# Editing a nanobody against Acidaminococcus SecB

A histidine, flanked on its strand by a phenylalanine and a valine, marks the site where this nanobody meets the preprotein translocase subunit SecB from Acidaminococcus. All structures and outcomes here are computed, with each edit judged from a predicted complex rather than measured.

Target sequence: MDFQEKQLSSLQMQHLHVKDIKFSATGKEPVRPTKMNVAFHVDKNVQSDSKMAVELSCDIDIPEIAQMQVKLAADFETDGNVPVESMLKNAIAIMFPFLRSQVTLVTSQPNFRPIILPIININNLVK

Starting nanobody: QVQLVESGGGLVQTGGSLRLSCAASGRTSSTIRFGWFRQAPGKEREFVSSIRALFGDTFYANSVKGRFTISRDNAKNTVYLQMNSLKAEDTAVYYCAAGEGLIAFRSDPSGYDYWGQGTQVTVSS

A model of the two together, with the target as the first chain:
Amino acid sequence: MDFQEKQLSSLQMQHLHVKDIKFSATGKEPVRPTKMNVAFHVDKNVQSDSKMAVELSCDIDIPEIAQMQVKLAADFETDGNVPVESMLKNAIAIMFPFLRSQVTLVTSQPNFRPIILPIININNLVK
Amino acid sequence: QVQLVESGGGLVQTGGSLRLSCAASGRTSSTIRFGWFRQAPGKEREFVSSIRALFGDTFYANSVKGRFTISRDNAKNTVYLQMNSLKAEDTAVYYCAAGEGLIAFRSDPSGYDYWGQGTQVTVSS
């Protein structure tokens, strides 16, 4: 029997980079327990059926203590068998570990507890 | 839940200006973005502009870039759309929208959970 490996659509990421990092702190010492508000944003620019640009960012607000934002950007391409826009959830899943790493890096500051972003179900993030 | 009320629409001549306001009330602490959308008769609702709640990052549709400015007054919990150099094709009902939680898109209506009732903008020659 000839086992022909099925051609699976694959999503290729290119040019992953940090687009922007913002960090602002008041210098006040945290009061325990410390409240933290986290929000994620995903933006896309579909350039063709096989190419899109994706921006994944995280805004973090710790009232009276600090505010921060990390933006990542990357280009995504398929082989054209599957519309690239339909692969958005996969693109976010590929980018998210890098966003988590950058948030931890930015929050690893003197007199500040590093933040490790929680595990997120990407299917719930994107409709 | 969030209530949004738009105001400032009206009739204006080509080349003129209008400033739209969107007063937000209710539980706005979870709001992560505000947006303006518009819908002309017989057309789909289209993205105009958005602003992020925390750092105020702005984004504009190409058709309005350079002519429209979105801004927010946090103290008044109000979002504005300054519309300059108005054209006939800007005639539409303009909707304010707010998104909360972990939502993917600023330029897609599905990224917004609350909507105002709309305000009519008419640009005549």

Numbering is sequential along each chain, not by an antibody scheme. Each round edits the best design so far and is compared with it.

## Round 1: L to H at position 54, L to W at 102, S to W at 110

The binder's L54 (CDR2) rests on target D59, D61 and Q67. In CDR3, L102 meets target F40 and I120, and S110 grazes target K127. The predicted effect is strongly negative. No reliable pose emerges, so the added rings may crowd the interface, but none can be singled out.

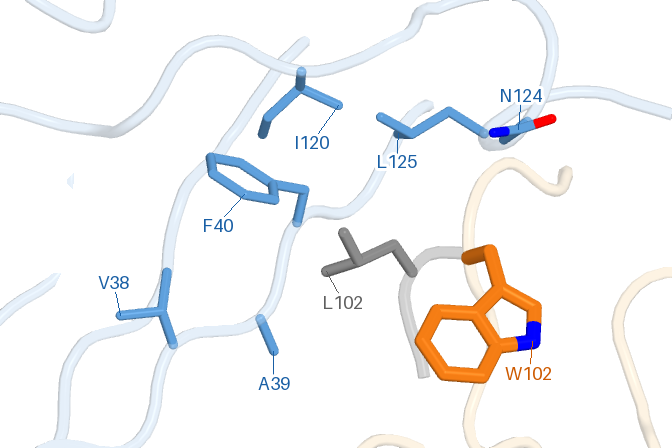
L to W at position 102, overlaid on the earlier pose near target F40 and I120, with the old side chain gray, the new orange and the target blue. In every panel, a dashed line is a polar contact in that particular model; some don't hold up in repeat predictions, and the text doesn't count them.

## Round 2: R to V at position 52, F to P at 55

In CDR2, R52 lies against target H41, hydrogen-bonds to S57 and forms a salt bridge with D59. The binder's F55 covers target K22 and Q67 to Q69. Predicted affinity falls sharply, and placement becomes uncertain. Lost charge, lost aromatic surface or proline's backbone constraint could each contribute.

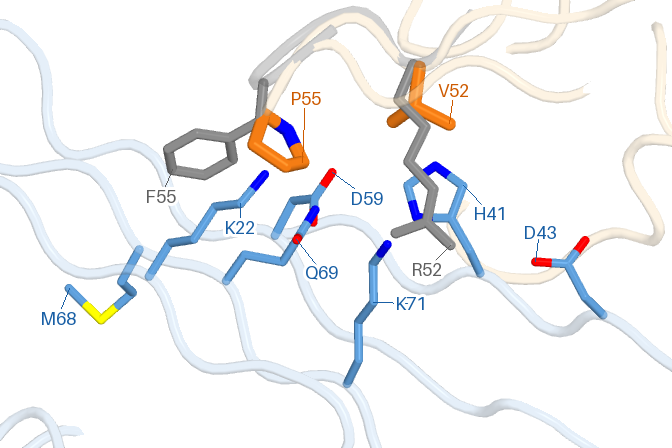
R to V at position 52 and F to P at 55, overlaid on the earlier pose near target H41, D59 and Q69.

## Round 3: F to V at position 105

The binder's F105, in CDR3, contacts hydrophobic target residues V42, L88 and V126. Predicted affinity holds steady. Valine keeps only V42, but binder I103 reaches target V126 and binder R106 gains a backbone hydrogen bond with V42, perhaps compensating. The starting design stays.

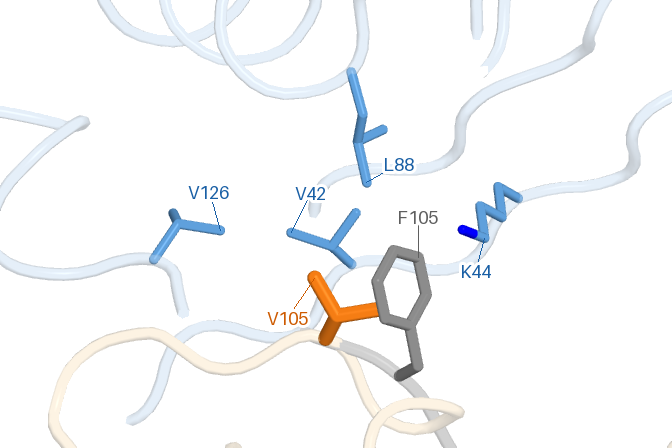
F to V at position 105, with target V42, L88 and V126.

## Round 4: I to L at position 32, R to N at 33, R to K at 52

In CDR1, I32 sits on target A39, and R33 brushes target F40 and H41. The binder's R52 bridges to target D59. The variant is a poorer predicted binder, and without a dependable pose the contacts cannot say why.

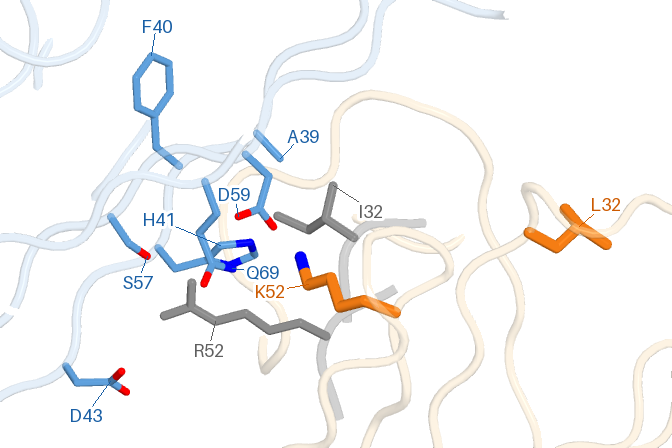
I to L at position 32 and R to K at 52, with target A39, H41 and D59.

## Round 5: L to Y at position 54, F to W at 55, I to V at 103

The binder's L54 and F55 share the target surface around Q67, while I103 lightly touches target F40 and L125. Together the edits are predicted to diminish binding greatly. The pose is unresolved; adjacent enlarged side chains may overfill the CDR2 contact.

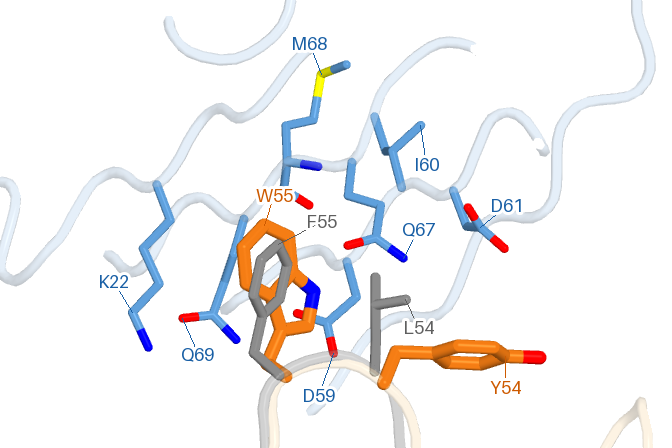
L to Y at position 54 and F to W at 55, overlaid on the earlier pose near target D59, D61 and Q67.

## Round 6: R to S at position 52, D to G at 57, L to M at 102

The binder's D57 (CDR2) forms salt bridges with target K22 and K71 and a hydrogen bond with Q69. Its R52 pairs with target D59, and its L102 meets target F40. Predicted affinity is much lower, with no trustworthy pose. Stripping both charges from CDR2 is a plausible cause.

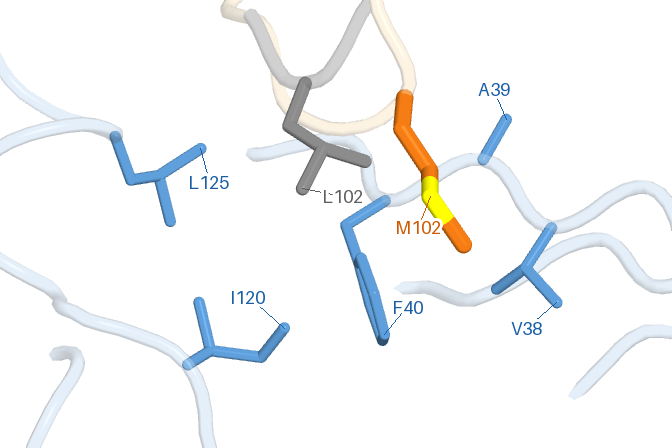
L to M at position 102, with target F40, I120 and L125.

## Round 7: R to S at position 52, F to Y at 55

The binder's R52 engages target H41, S57 and D59, and its F55 spans target K22 and Q67 to Q69. The predicted effect is neutral, and the edits are dropped. In a shifted pose, serine hardly reaches the target, while tyrosine retains K22, M68 and Q69. New packing, including binder F59 on target D43, may offset the lost salt bridge.

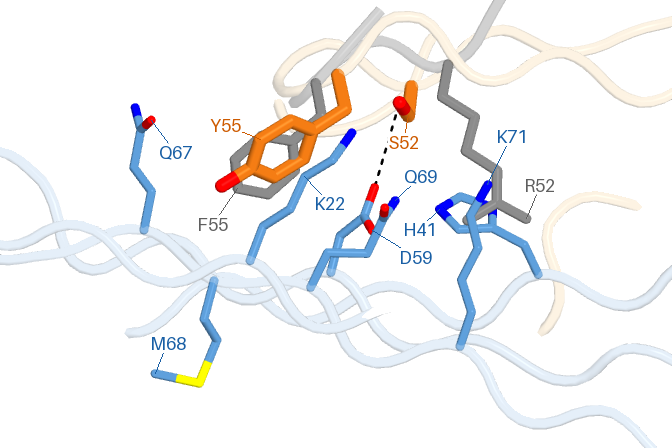
R to S at position 52 and F to Y at 55, with target K22, H41, D59 and Q69.

## Round 8: A to L at position 104

The binder's A104, in CDR3, only skims target H41 and V42. Predicted affinity is essentially unchanged. Leucine's backbone hydrogen-bonds to that of target F40, as in strand pairing, without evident benefit. The starting design remains.

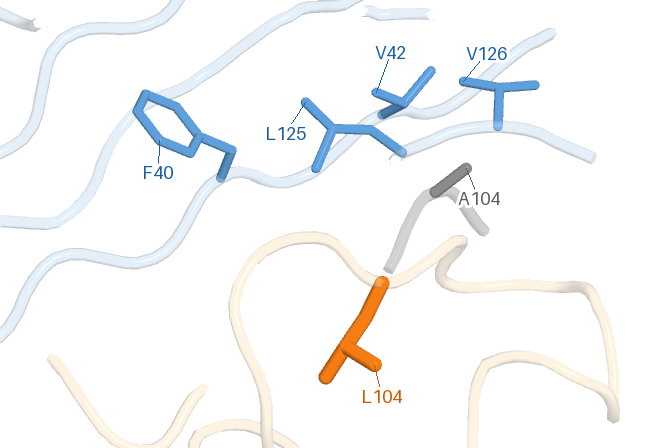
A to L at position 104, with target F40, V42 and L125.

## Round 9: R to E at position 52, L to A at 102, A to M at 104

The binder's R52 pairs with target D59, its L102 lies on target F40 and I120, and its A104 is near target V42. This is a far poorer predicted binder, with no settled pose. Glutamate could repel D59, and alanine gives up hydrophobic surface.

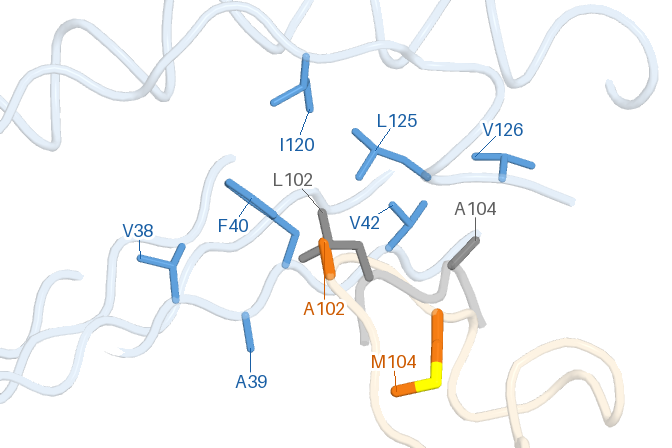
L to A at position 102 and A to M at 104, with target F40, V42 and I120.

## Round 10: D to P at position 57

The binder's D57 links target K22, Q69 and K71. Predicted affinity falls steeply, and the model cannot place the nanobody reliably. Like glycine in round 6, proline removes the carboxylate facing the target's lysines, though either could also disturb the loop's shape.

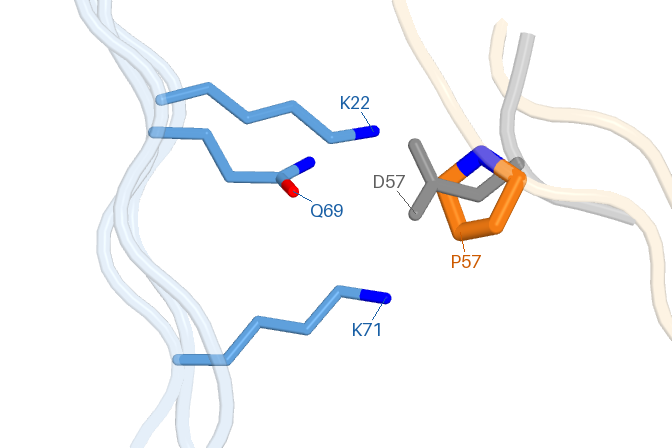
D to P at position 57, overlaid on the earlier pose near target K22, Q69 and K71.

## Round 11: L to I at position 102, R to K at 106, S to Y at 110

In CDR3, L102 contacts target F40 and I120, R106 forms a salt bridge with target D43, and S110 grazes target K127. Predicted affinity stays level, so nothing is kept. Isoleucine meets target F40 and L125, lysine touches D43 without the salt bridge, and tyrosine finds no stable partner. New bridges from binder D108 and D113 to target K44 and K127 may compensate.

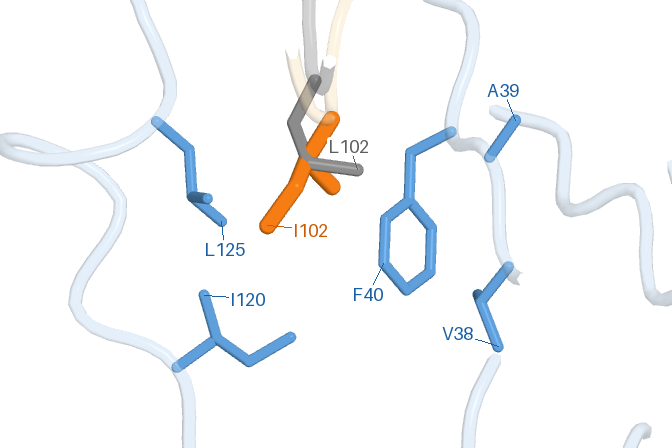
L to I at position 102, with target F40, I120 and L125.

## Round 12: A to L at position 104, F to V at 105, G to S at 111

In CDR3, A104 skims target H41 and V42, F105 contacts target V42, L88 and V126, and G111 has no lasting contact. Predicted affinity rises, making this the best design so far. The binder's L104 pairs its backbone with target F40 and V42, V105 meets target V42 and L88, and I103 gains target V42 and V126. The loop probably seats better along the strand. The edits at 104 and 105 were each neutral alone, and S111, still without steady contact, is never tested separately, so credit belongs to the combination.

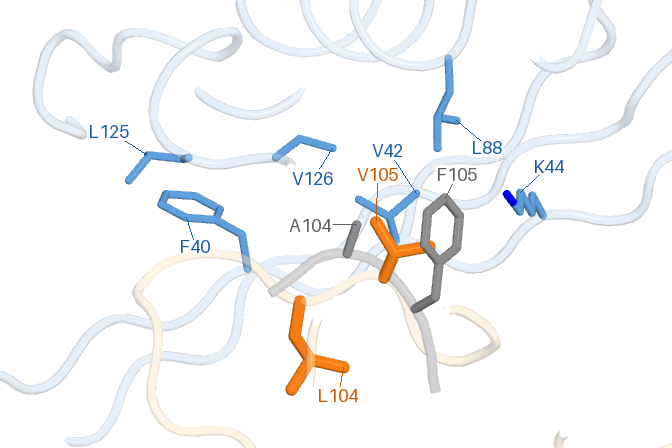
A to L at position 104 and F to V at 105, with target F40, V42 and L88.

## Round 13: R to K at position 52

The binder's R52 now touches target H41 and S57 and bridges to D43 and D59, but lies near the like-charged K71. The predicted effect is positive, and the edit is carried forward. Lysine keeps H41 and the D59 bridge without that close approach to K71, which may explain the gain. The loss in round 4 therefore likely reflects the accompanying edits or the earlier CDR3.

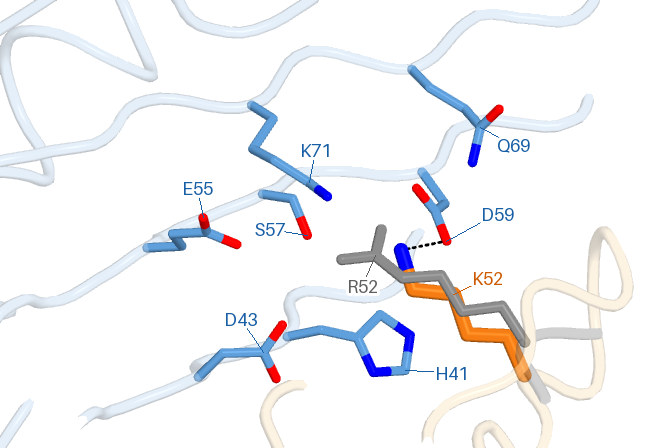
R to K at position 52, with target H41, D43, D59 and K71.

## Round 14: R to A at position 33, R to S at 106

The binder's R33 lies against target H41 and hydrogen-bonds to it. Its R106 bridges to target D43 and pairs its backbone with V42. The edits are predicted to boost binding greatly, and both are kept. Alanine barely reaches H41, while serine retains the backbone pairing and adds hydrogen bonds to target D43 and the V42 backbone. The binder's K52 switches its bridge from target D59 to D43. Removing the arginines may relieve crowding of positive charge, though their contributions are not separated.

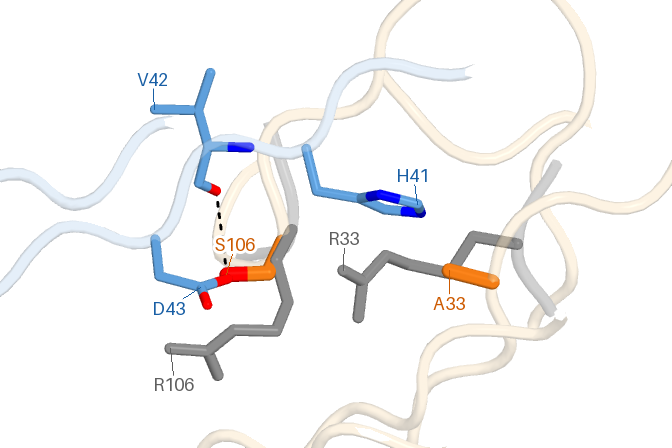
R to A at position 33 and R to S at 106, with target H41, V42 and D43.

## Round 15: F to S at position 55

The binder's F55 covers target K22, D59 and Q67 to Q69. Predicted affinity is about the same, and phenylalanine stays. Serine hydrogen-bonds to target D59 and Q69, suggesting that polar bonds can replace ring packing on this largely polar surface.

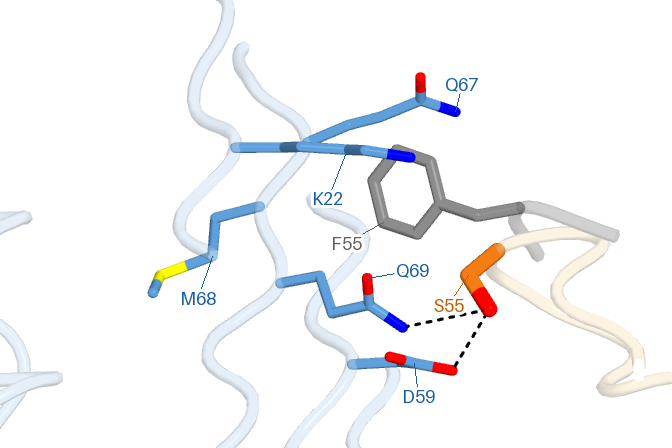
F to S at position 55, with target K22, D59 and Q69.

## Round 16: L to Y at position 54, L to A at 104

The binder's L54 rests on target D59 and D61, and its L104 pairs with the backbone of target F40 and V42. Predicted affinity is lower, so both edits are discarded. Alanine preserves the pairing, but tyrosine moves to target N37, and binder K52 trades target D43 for D59. A displaced CDR2 may be responsible, although leucine's loss at 104 could also matter.

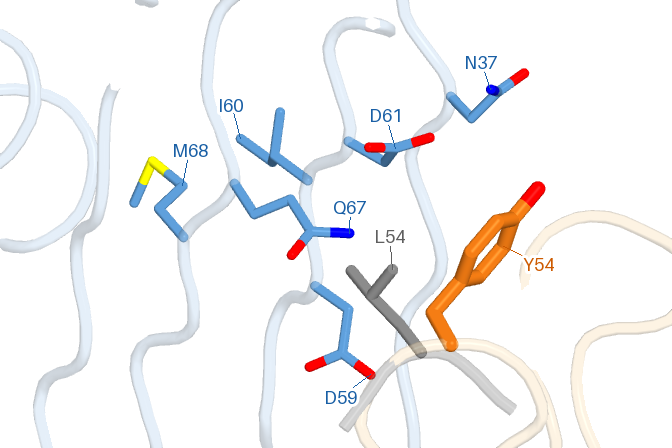
L to Y at position 54, with target N37, D59 and D61.

## Round 17: F to Y at position 55, L to H at 104

The binder's F55 spans target K22, D59 and Q67 to Q69, while its L104 follows target F40 and V42. The predicted effect is negligible, and neither edit is kept. Tyrosine hydrogen-bonds to the backbone of target Q67 and M68, and histidine keeps the strand pairing while bonding to target H41. Why these additions bring no gain is unclear.

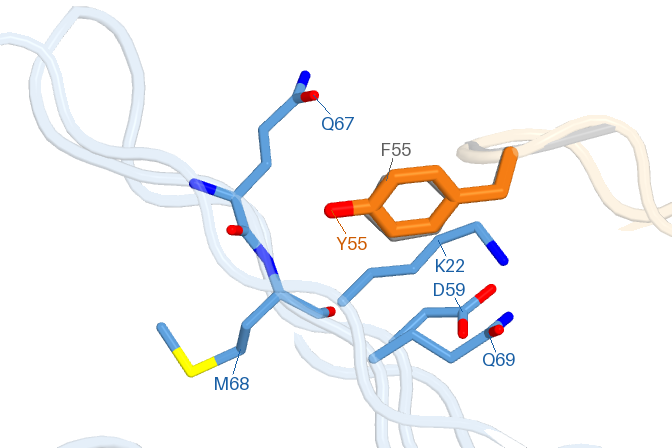
F to Y at position 55, with target Q67, M68 and Q69.

## The resulting design

The best overall is the round 14 design, which combines the edits of rounds 12, 13 and 14. It is a far better predicted binder than the start, with a confidently modelled interface.

Final nanobody: QVQLVESGGGLVQTGGSLRLSCAASGRTSSTIAFGWFRQAPGKEREFVSSIKALFGDTFYANSVKGRFTISRDNAKNTVYLQMNSLKAEDTAVYYCAAGEGLILVSSDPSSYDYWGQGTQVTVSS

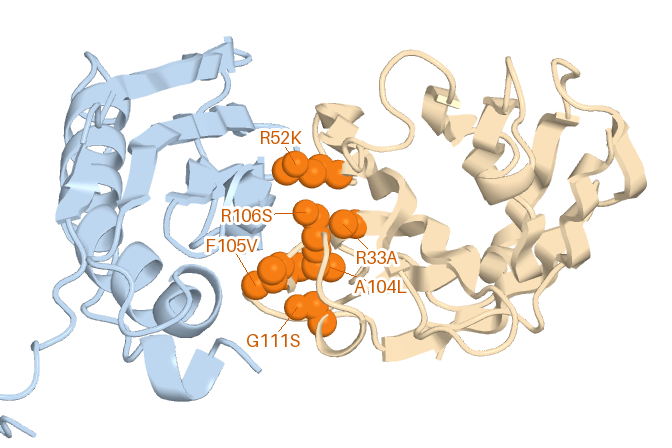
The final complex, with the target pale blue, the binder pale orange and changed side chains as orange spheres.

## What the target wants

The predictions favor a CDR3 that runs along the target strand from F40 to D43, making backbone hydrogen bonds through binder positions 102, 104 and 106. Aliphatic side chains at 102, 103 and 105 suit the hydrophobic patch of target V38, F40, V42, L88, L125 and V126. Leucine is retained at 104, though the backbone pairing survives other side chains. Serine at 106 together with alanine at 33 is favored over arginines.

In CDR2, the predictions favor lysine at 52 near target H41 and D43, leucine at 54 on target D59 and D61, and aspartate at 57 facing target Q69 and K71. Position 55 tolerates phenylalanine, tyrosine or serine.

Proline at 57 is the clearest thing to avoid. Rings at 54, proline or tryptophan at 55, valine or glutamate at 52, and tryptophan, methionine or alanine at 102 also warrant caution, although they appear only alongside other edits in poorer predicted binders.